Editing a minibinder against an Exiguobacterium nucleotidyltransferase family protein

The target was a nucleotidyltransferase family protein from Exiguobacterium.

Target sequence: MQETNEMYQSLYENETLREQLILVDRLGLPDAWICAGYIRSLIWGLTLTEEQDIDVVYYDATDTSEATEKQYKEQLKSWQPLPWSVKNQARMHLKNELPPYQSTCDAIAHFPETVTAIAAKLTDGQLQLYLPYGAADLQTRTIRPTPLFSKGLPRHTIFQKRVTGKGWDKRSDLRIVDRF

Starting binder sequence: MIEVTEEGDFVFVRARNEPGLDQLDQFLRVLDAAVERAAGVESPSDLDLYHIQTRDGVTHYQFRRLRRQ

Predicted structure:
Amino acid sequence: MQETNEMYQSLYENETLREQLILVDRLGLPDAWICAGYIRSLIWGLTLTEEQDIDVVYYDATDTSEATEKQYKEQLKSWQPLPWSVKNQARMHLKNELPPYQSTCDAIAHFPETVTAIAAKLTDGQLQLYLPYGAADLQTRTIRPTPLFSKGLPRHTIFQKRVTGKGWDKRSDLRIVDRF
Amino acid sequence: MIEVTEEGDFVFVRARNEPGLDQLDQFLRVLDAAVERAAGVESPSDLDLYHIQTRDGVTHYQFRRLRRQ
């Protein structure tokens, strides 16, 4: 549990993340979070590479247009010229060939790896974290598929392609497992 | 004051931030309270952090119980 508290403190004390969360909150998007590989990189103490996105996800079933996503992305870029990605999770089930998600947190829980299913937001100026699969894999640097991507299921190929495409299988500091 | 409730597979803890405690001390007190109050939990390692939020000086912790082997 000391490692869990240290992870938590590092995010609370990260002024760069706080500024980014303030900008996302300012957009006024429904149920919006910064999530996935960017949050994982902050926890592991990695710096953002020019190819790494800052993933913003939200949930608005009343406007699923990609033009709206692009508009929010451009607004964020005008405030800070960073590699923002803005995706409405209310439309993402179609791309993932899944039933409709019920919320942003539901969508996050369906991300391909446990260590990718993590998100942060500000509520009333305070940090909020969501970790549907806990902190253990983050602490042990374990790359593990979430349930739908586990070995023996059709989506496991997506997990495998991500492991090789991101070079995780060549990292000596990462432990790769094939099942949830 | 630390308040602990249980609902399903979750243990909820509400803890008011106390002046003079660092976040590690506060977190450990929260975890100890959750272990003490939760049925079927034998140690802090039987709880997994699921969600955390701070509002108005109160931190709301949500832990998920791990199943015993």

All structures and binding effects described here were computed, not measured.

The first variant changed binder Arg64 to Tyr, on strand 4, and the predicted verdict was a gain. Arginine had hydrogen-bonded to the backbone of target Pro132. Tyrosine bonded instead to the backbone of Tyr133 and Gly134 in the same loop and lay against Tyr133, so it probably helped by offering both a hydroxyl and a ring. The pose shifted too: binder Leu28 reached target Gln2 and binder Thr54 hydrogen-bonded to target Tyr8, while binder Phe27 left target Asn5. This variant became the parent sequence.

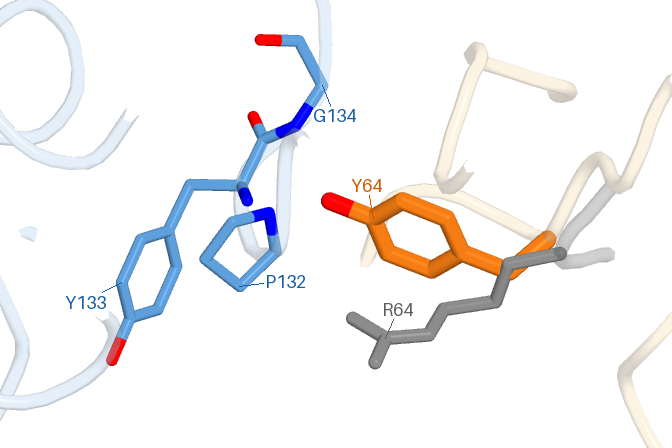
Arg64 to Tyr, with the old side chain gray, the new one orange, and target Pro132, Tyr133 and Gly134 blue. Throughout, dashed lines are the polar contacts of just the one model drawn; a bond that most other predictions lack is treated as absent in the text.

For binder Asp48 to Tyr, on strand 3, predicted affinity declined steeply from that of the parent sequence. Aspartate had rested on target Gly134 and hydrogen-bonded to the backbone of Ala135 and Ala136. A small carboxylate suits such amides at the start of a helix, and a bulky ring presumably could not replace it. The variant had no reliable pose.

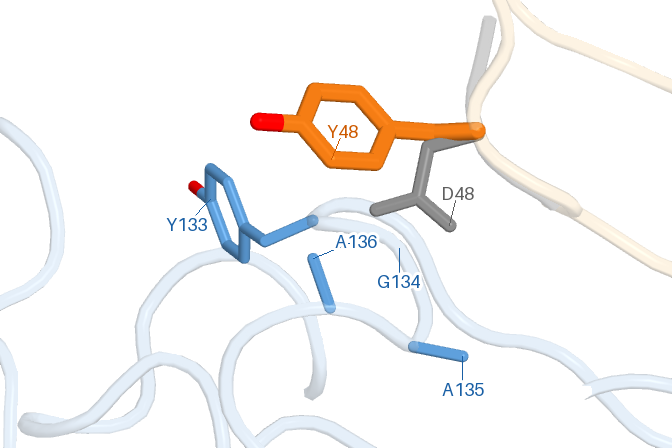
Asp48 to Tyr, overlaid on the parent pose beside target Gly134, Ala135 and Ala136.

With Tyr50 to Met on strand 3, the binder was expected to fall far short of the parent sequence. Tyrosine had packed against target Tyr130 and Pro132 while its backbone paired with Leu131. Methionine could in principle keep that pairing, but the variant could not be placed confidently, and the cause remained unclear.

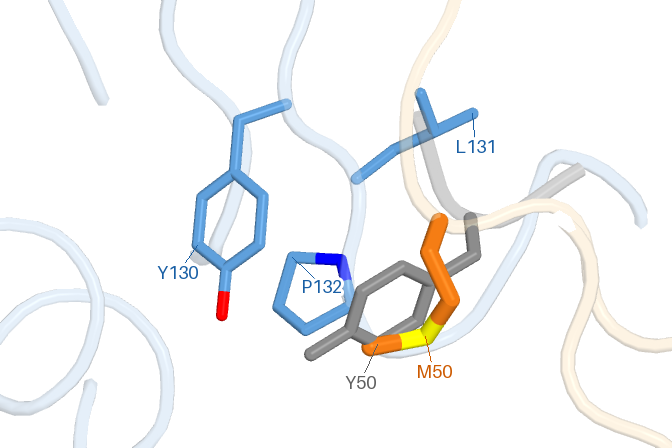
Tyr50 to Met, near target Tyr130, Leu131 and Pro132.

Modelled binding after the binder edits Leu28 to Tyr, Tyr50 to Trp, Arg55 to Met and Tyr61 to Pro was worse than that of the parent sequence. Besides enlarging the ring at position 50, these replaced Leu28 of helix 1, which had touched target Gln2 and Asn5, and Tyr61 of strand 4, which had hydrogen-bonded to that same Asn5. Arg55 had no steady partner. Proline may have disrupted its strand, but the pose was uncertain and no single edit could be blamed.

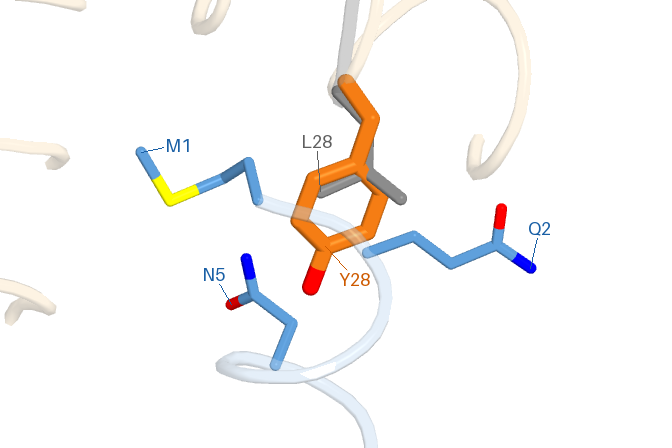
Leu28 to Tyr, overlaid on the parent pose beside target Met1, Gln2 and Asn5.

Next came binder Asp48 to Glu, Ile52 to Gln, Thr54 to Ala and Arg68 to His, and computed affinity worsened greatly. On strand 3, these edits lengthened the carboxylate near target Ala135, put a polar group where isoleucine had met target Tyr8 and Leu129, and removed a hydroxyl near Tyr8. Any relief of repulsion between the binder's loop residue Arg68 and target Arg144 was apparently outweighed. No dependable pose emerged.

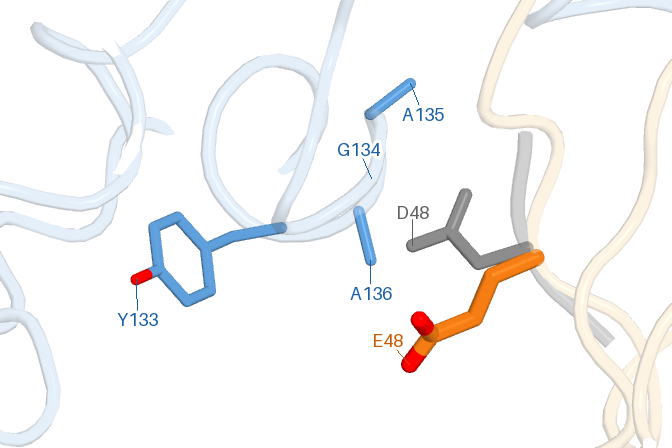
Asp48 to Glu, overlaid on the parent pose beside target Gly134, Ala135 and Ala136.

Binder Leu49 to Thr, on strand 3, came out as a large predicted loss. Leucine had bridged target Thr4 and Leu131, and the shorter, more polar threonine probably could not fill that space, although its placement was unresolved.

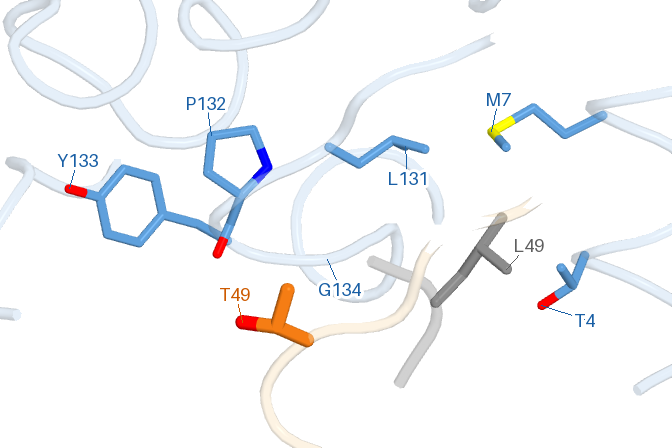
Leu49 to Thr, overlaid on the parent pose beside target Thr4, Met7 and Leu131.

For binder Tyr50 to Gln, predicted affinity showed a large improvement over the parent sequence. Glutamine gave up the ring's packing on target Tyr130 and Pro132, kept the backbone pairing with Leu131, and added a hydrogen bond to the backbone of Pro132. Since methionine had fared badly here, the amide probably mattered more than removal of the ring. As the pose shifted, binder Gln23 met target Tyr12 and Gln126, while binder Leu28, Leu31 and Leu49 lost contacts near the target's N terminus. This became the parent sequence, carrying Gln50 and Tyr64.

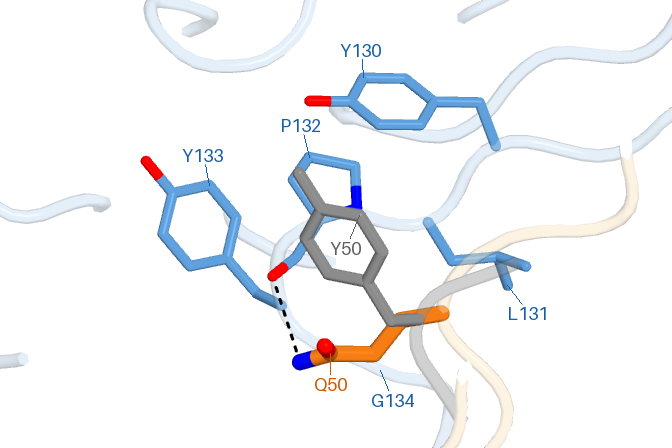
Tyr50 to Gln, near target Tyr130, Leu131 and Pro132.

With Phe27 to Arg on helix 1, the binder was expected to underperform the parent sequence badly. In the shifted pose, the ring had lain against target Thr4 and Tyr8. The variant found no convincing fit, plausibly because a charge is costly to bury there.

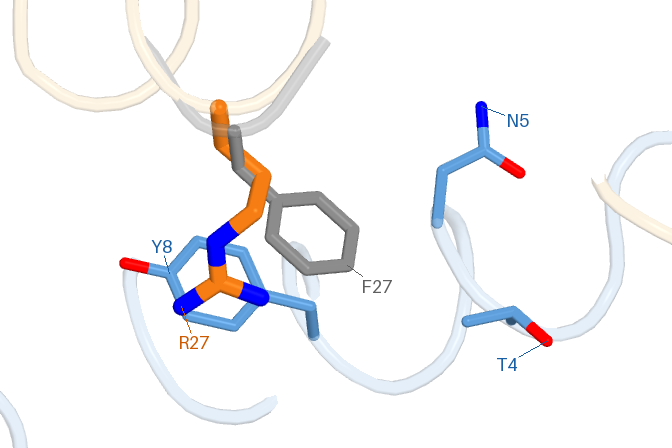
Phe27 to Arg, overlaid on the parent pose beside target Thr4, Asn5 and Tyr8.

Modelled binding after binder Gln53 to Ile, on strand 3, was far worse than that of the parent sequence. Glutamine had only grazed target Gln128, and the variant had no trustworthy pose, so the contacts did not explain the drop.

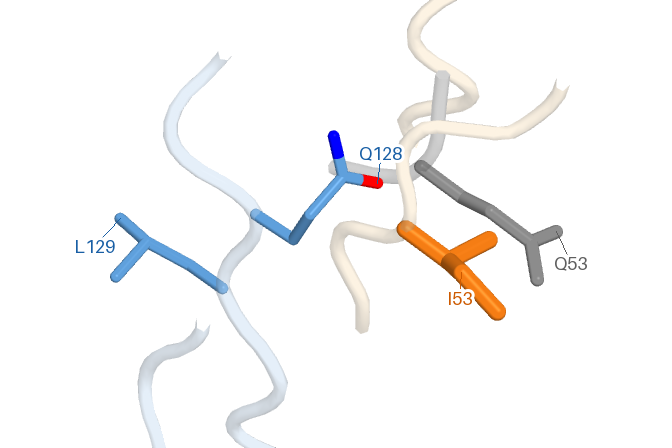
Gln53 to Ile, overlaid on the parent pose beside target Gln128 and Leu129.

Another variant combined binder Asn17 to Trp, Gln23 to Met, Leu24 to Thr and Leu49 to Phe, and computed affinity worsened sharply. On helix 1, Gln23 had hydrogen-bonded to target Gln126 and the Leu127 backbone, and Leu24 had nestled against target Tyr8, Gln9 and Tyr12. Leu49 had covered target Leu131, while the loop residue Asn17 scarcely reached the target. Lost hydrogen bonds or mismatched packing could have been responsible, but the pose was uncertain and the edits were inseparable.

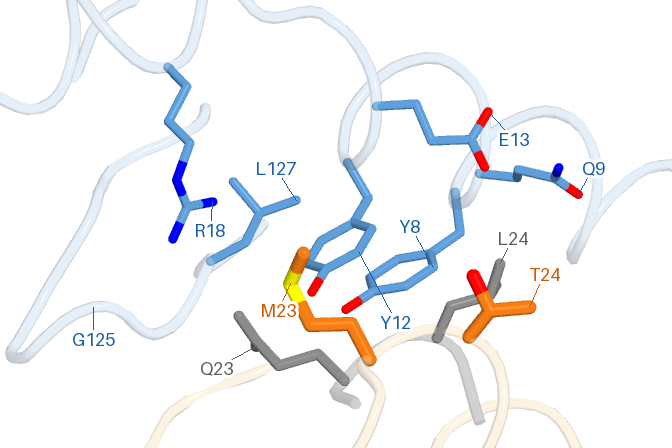
Gln23 to Met and Leu24 to Thr, overlaid on the parent pose beside target Tyr8, Gln9, Tyr12 and Leu127.

The predicted verdict on binder Ile52 to Ala was a large loss. Alanine kept the backbone pairing with target Leu129 but lost the side-chain packing on Tyr8 and Leu129. Neighbouring contacts rearranged, with binder Leu24 leaving target Tyr8 and binder Leu49 moving onto it. Strand pairing alone therefore seemed insufficient without hydrophobic bulk here.

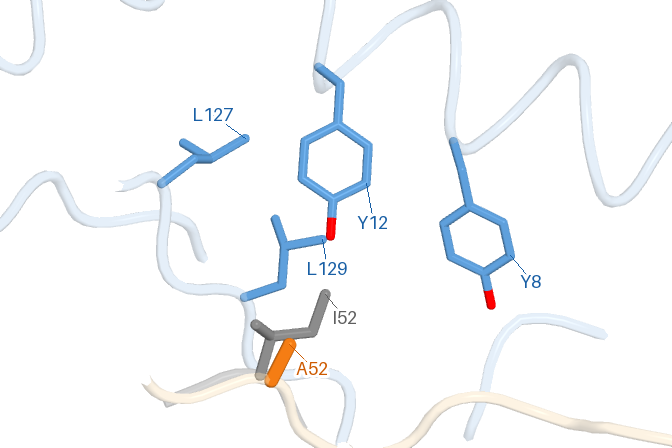
Ile52 to Ala, near target Tyr8, Tyr12, Leu127 and Leu129.

For binder Thr54 to Asn, predicted affinity fell far below that of the parent sequence. Threonine had by now settled against target Gln126, with a backbone hydrogen bond to Gln128. Asparagine favors strands less than threonine does and may have loosened this part of strand 3, though there was no firm pose to check.

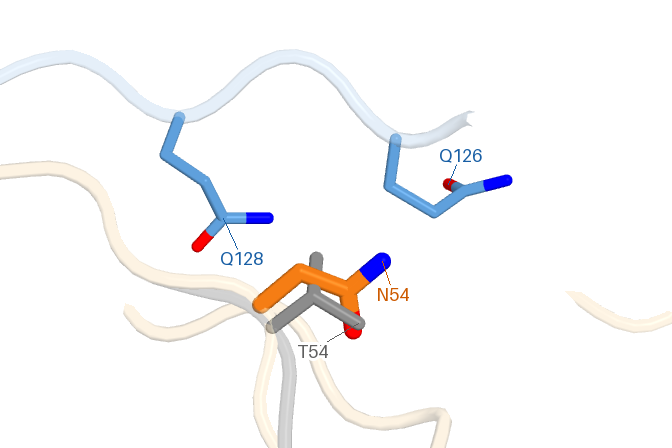
Thr54 to Asn, overlaid on the parent pose beside target Gln126 and Gln128.

Carrying His51 to Met on strand 3, the binder was expected to trail the parent sequence by a wide margin. Histidine had leaned on target Tyr130. A long, flexible side chain may have fitted poorly there, but its contacts could not be assigned.

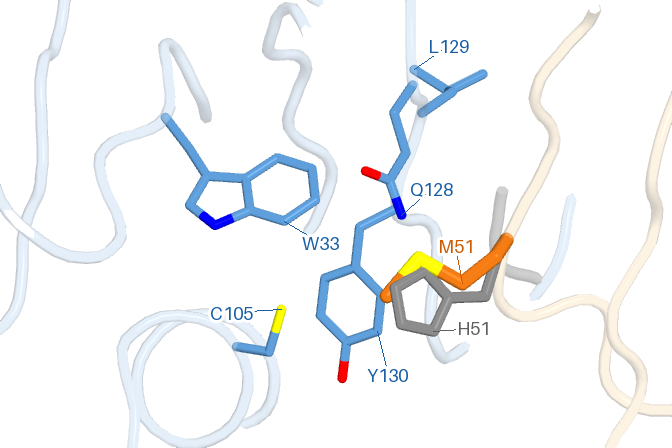
His51 to Met, near target Trp33, Gln128 and Tyr130.

Modelled binding after binder Gln23 to Leu was much weaker than that of the parent sequence, with no settled pose. Glutamine had packed among target Tyr12, Gln126 and Leu127 and hydrogen-bonded to the latter two. Leucine's side chain cannot make those bonds, which suggested that the site needed polarity as well as bulk.

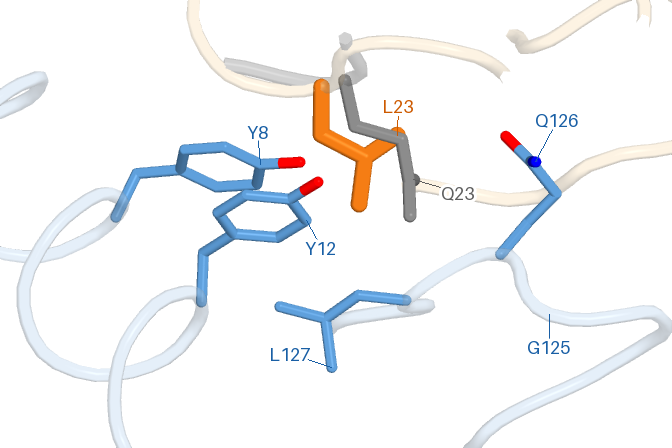
Gln23 to Leu, overlaid on the parent pose beside target Tyr12, Gln126 and Leu127.

Then came binder Gln23 to Lys, Leu47 to Glu, Asp48 to Asn and Leu49 to Asp, and computed affinity dropped heavily. These replaced the amide near target Gln126, added charge where the binder backbone had bonded to target Thr4, neutralized the carboxylate near target Ala135, and set an acid beside target Leu131. Any of them could have hurt, and the complex was too uncertain to say which.

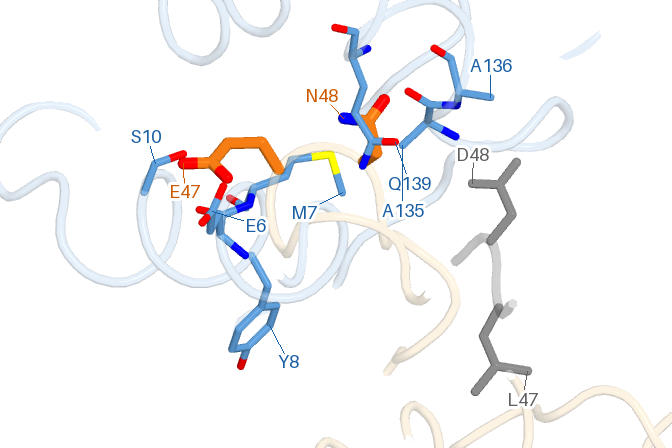
Leu47 to Glu and Asp48 to Asn, overlaid on the parent pose beside target Met7, Ala135 and Ala136.

Together, binder Val4 to Ile, Ser45 to Asp, His51 to Ala and Gln53 to Ile gave a predicted gain. Position 4, on strand 1, still had no steady target contact, and loop position 45 still only brushed target Gln2. Ala51 traded packing on target Tyr130 for light contact with Leu129 through Leu131, and Ile53 reached target Trp33. Binder Asp22 gained a hydrogen bond to target Tyr12, and binder Gln23 switched one from target Gln126 to Tyr8. Binder Gln50 gained packing on target Pro132, while binder Ile52 lost its packing on target Leu129.

Because Gln53 to Ile had fared badly alone, its effect evidently depended on the other edits. Perhaps the small Ala51, on the same face of the strand, made room for it, but no variant isolated that pair. All four edits entered the parent sequence.

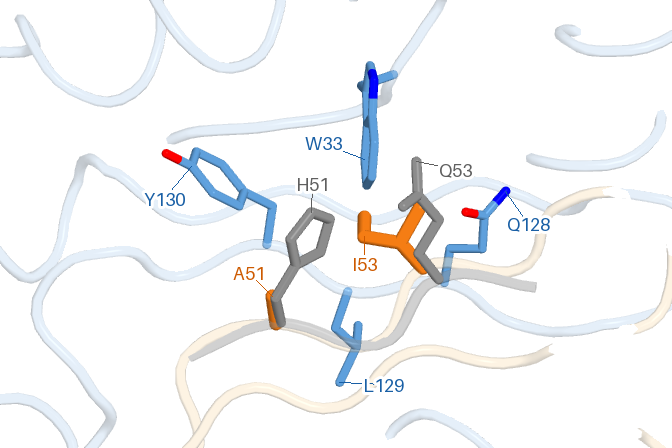
His51 to Ala and Gln53 to Ile, near target Trp33, Gln128, Leu129 and Tyr130.

For binder Ala51 to Leu, predicted affinity declined severely from that of the parent sequence. Alanine had just skimmed the target strand around Tyr130, and leucine may have crowded it, although no reliable pose was available to confirm this.

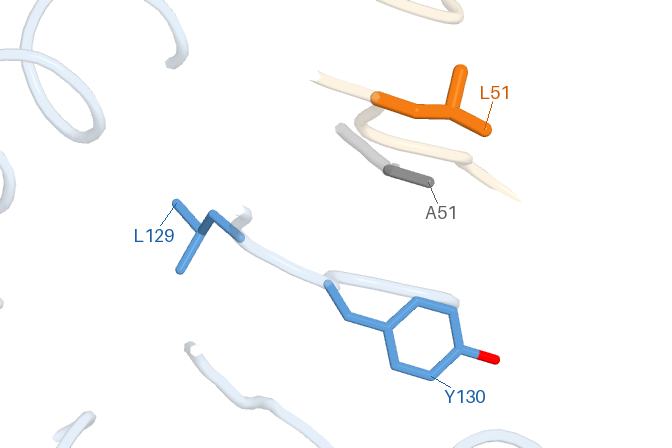
Ala51 to Leu, near target Leu129 and Tyr130.

The best design overall carried Val4 to Ile, Ser45 to Asp, Tyr50 to Gln, His51 to Ala, Gln53 to Ile and Arg64 to Tyr. It had a confidently modelled interface and was predicted to bind far better than the start.

Final binder sequence: MIEITEEGDFVFVRARNEPGLDQLDQFLRVLDAAVERAAGVESPDDLDLQAIITRDGVTHYQFYRLRRQ

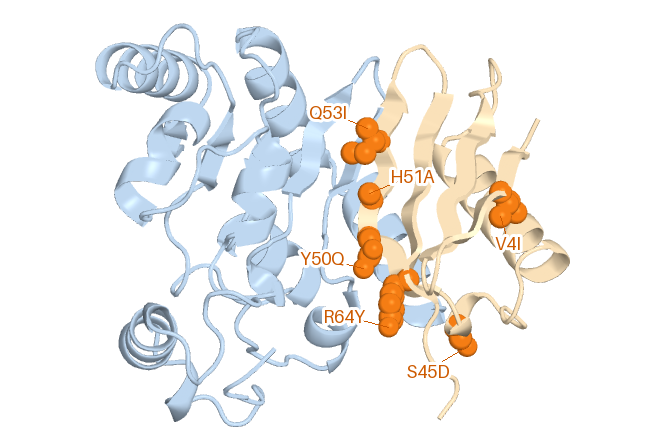
The final complex, with the target pale blue, the binder pale orange and side chains that differ from the start as orange spheres.

The predictions favored a binder whose strand 3 paired with the backbone of target Leu129 and Leu131 through positions 52 and 50. They favored substantial hydrophobic side chains at binder Leu24, Phe27, Leu49 and Ile52, against the target's first helix around Tyr8 and nearby Leu131. Polar groups were preferred where target backbone was available: binder Gln23 at target Leu127, Gln50 at target Pro132, Tyr64 at target Tyr133 and Gly134 when first introduced, and Asp48 at target Ala135 and Ala136. Binder Ile53 against target Trp33 was favored only in the combination that included Ala51.

On the binder, the predictions argued against shrinking Ile52, making Phe27 or Leu49 charged or polar, replacing Gln23 or Gln50 with an aliphatic side chain, and placing tyrosine at 48, methionine or leucine at 51, or asparagine at 54.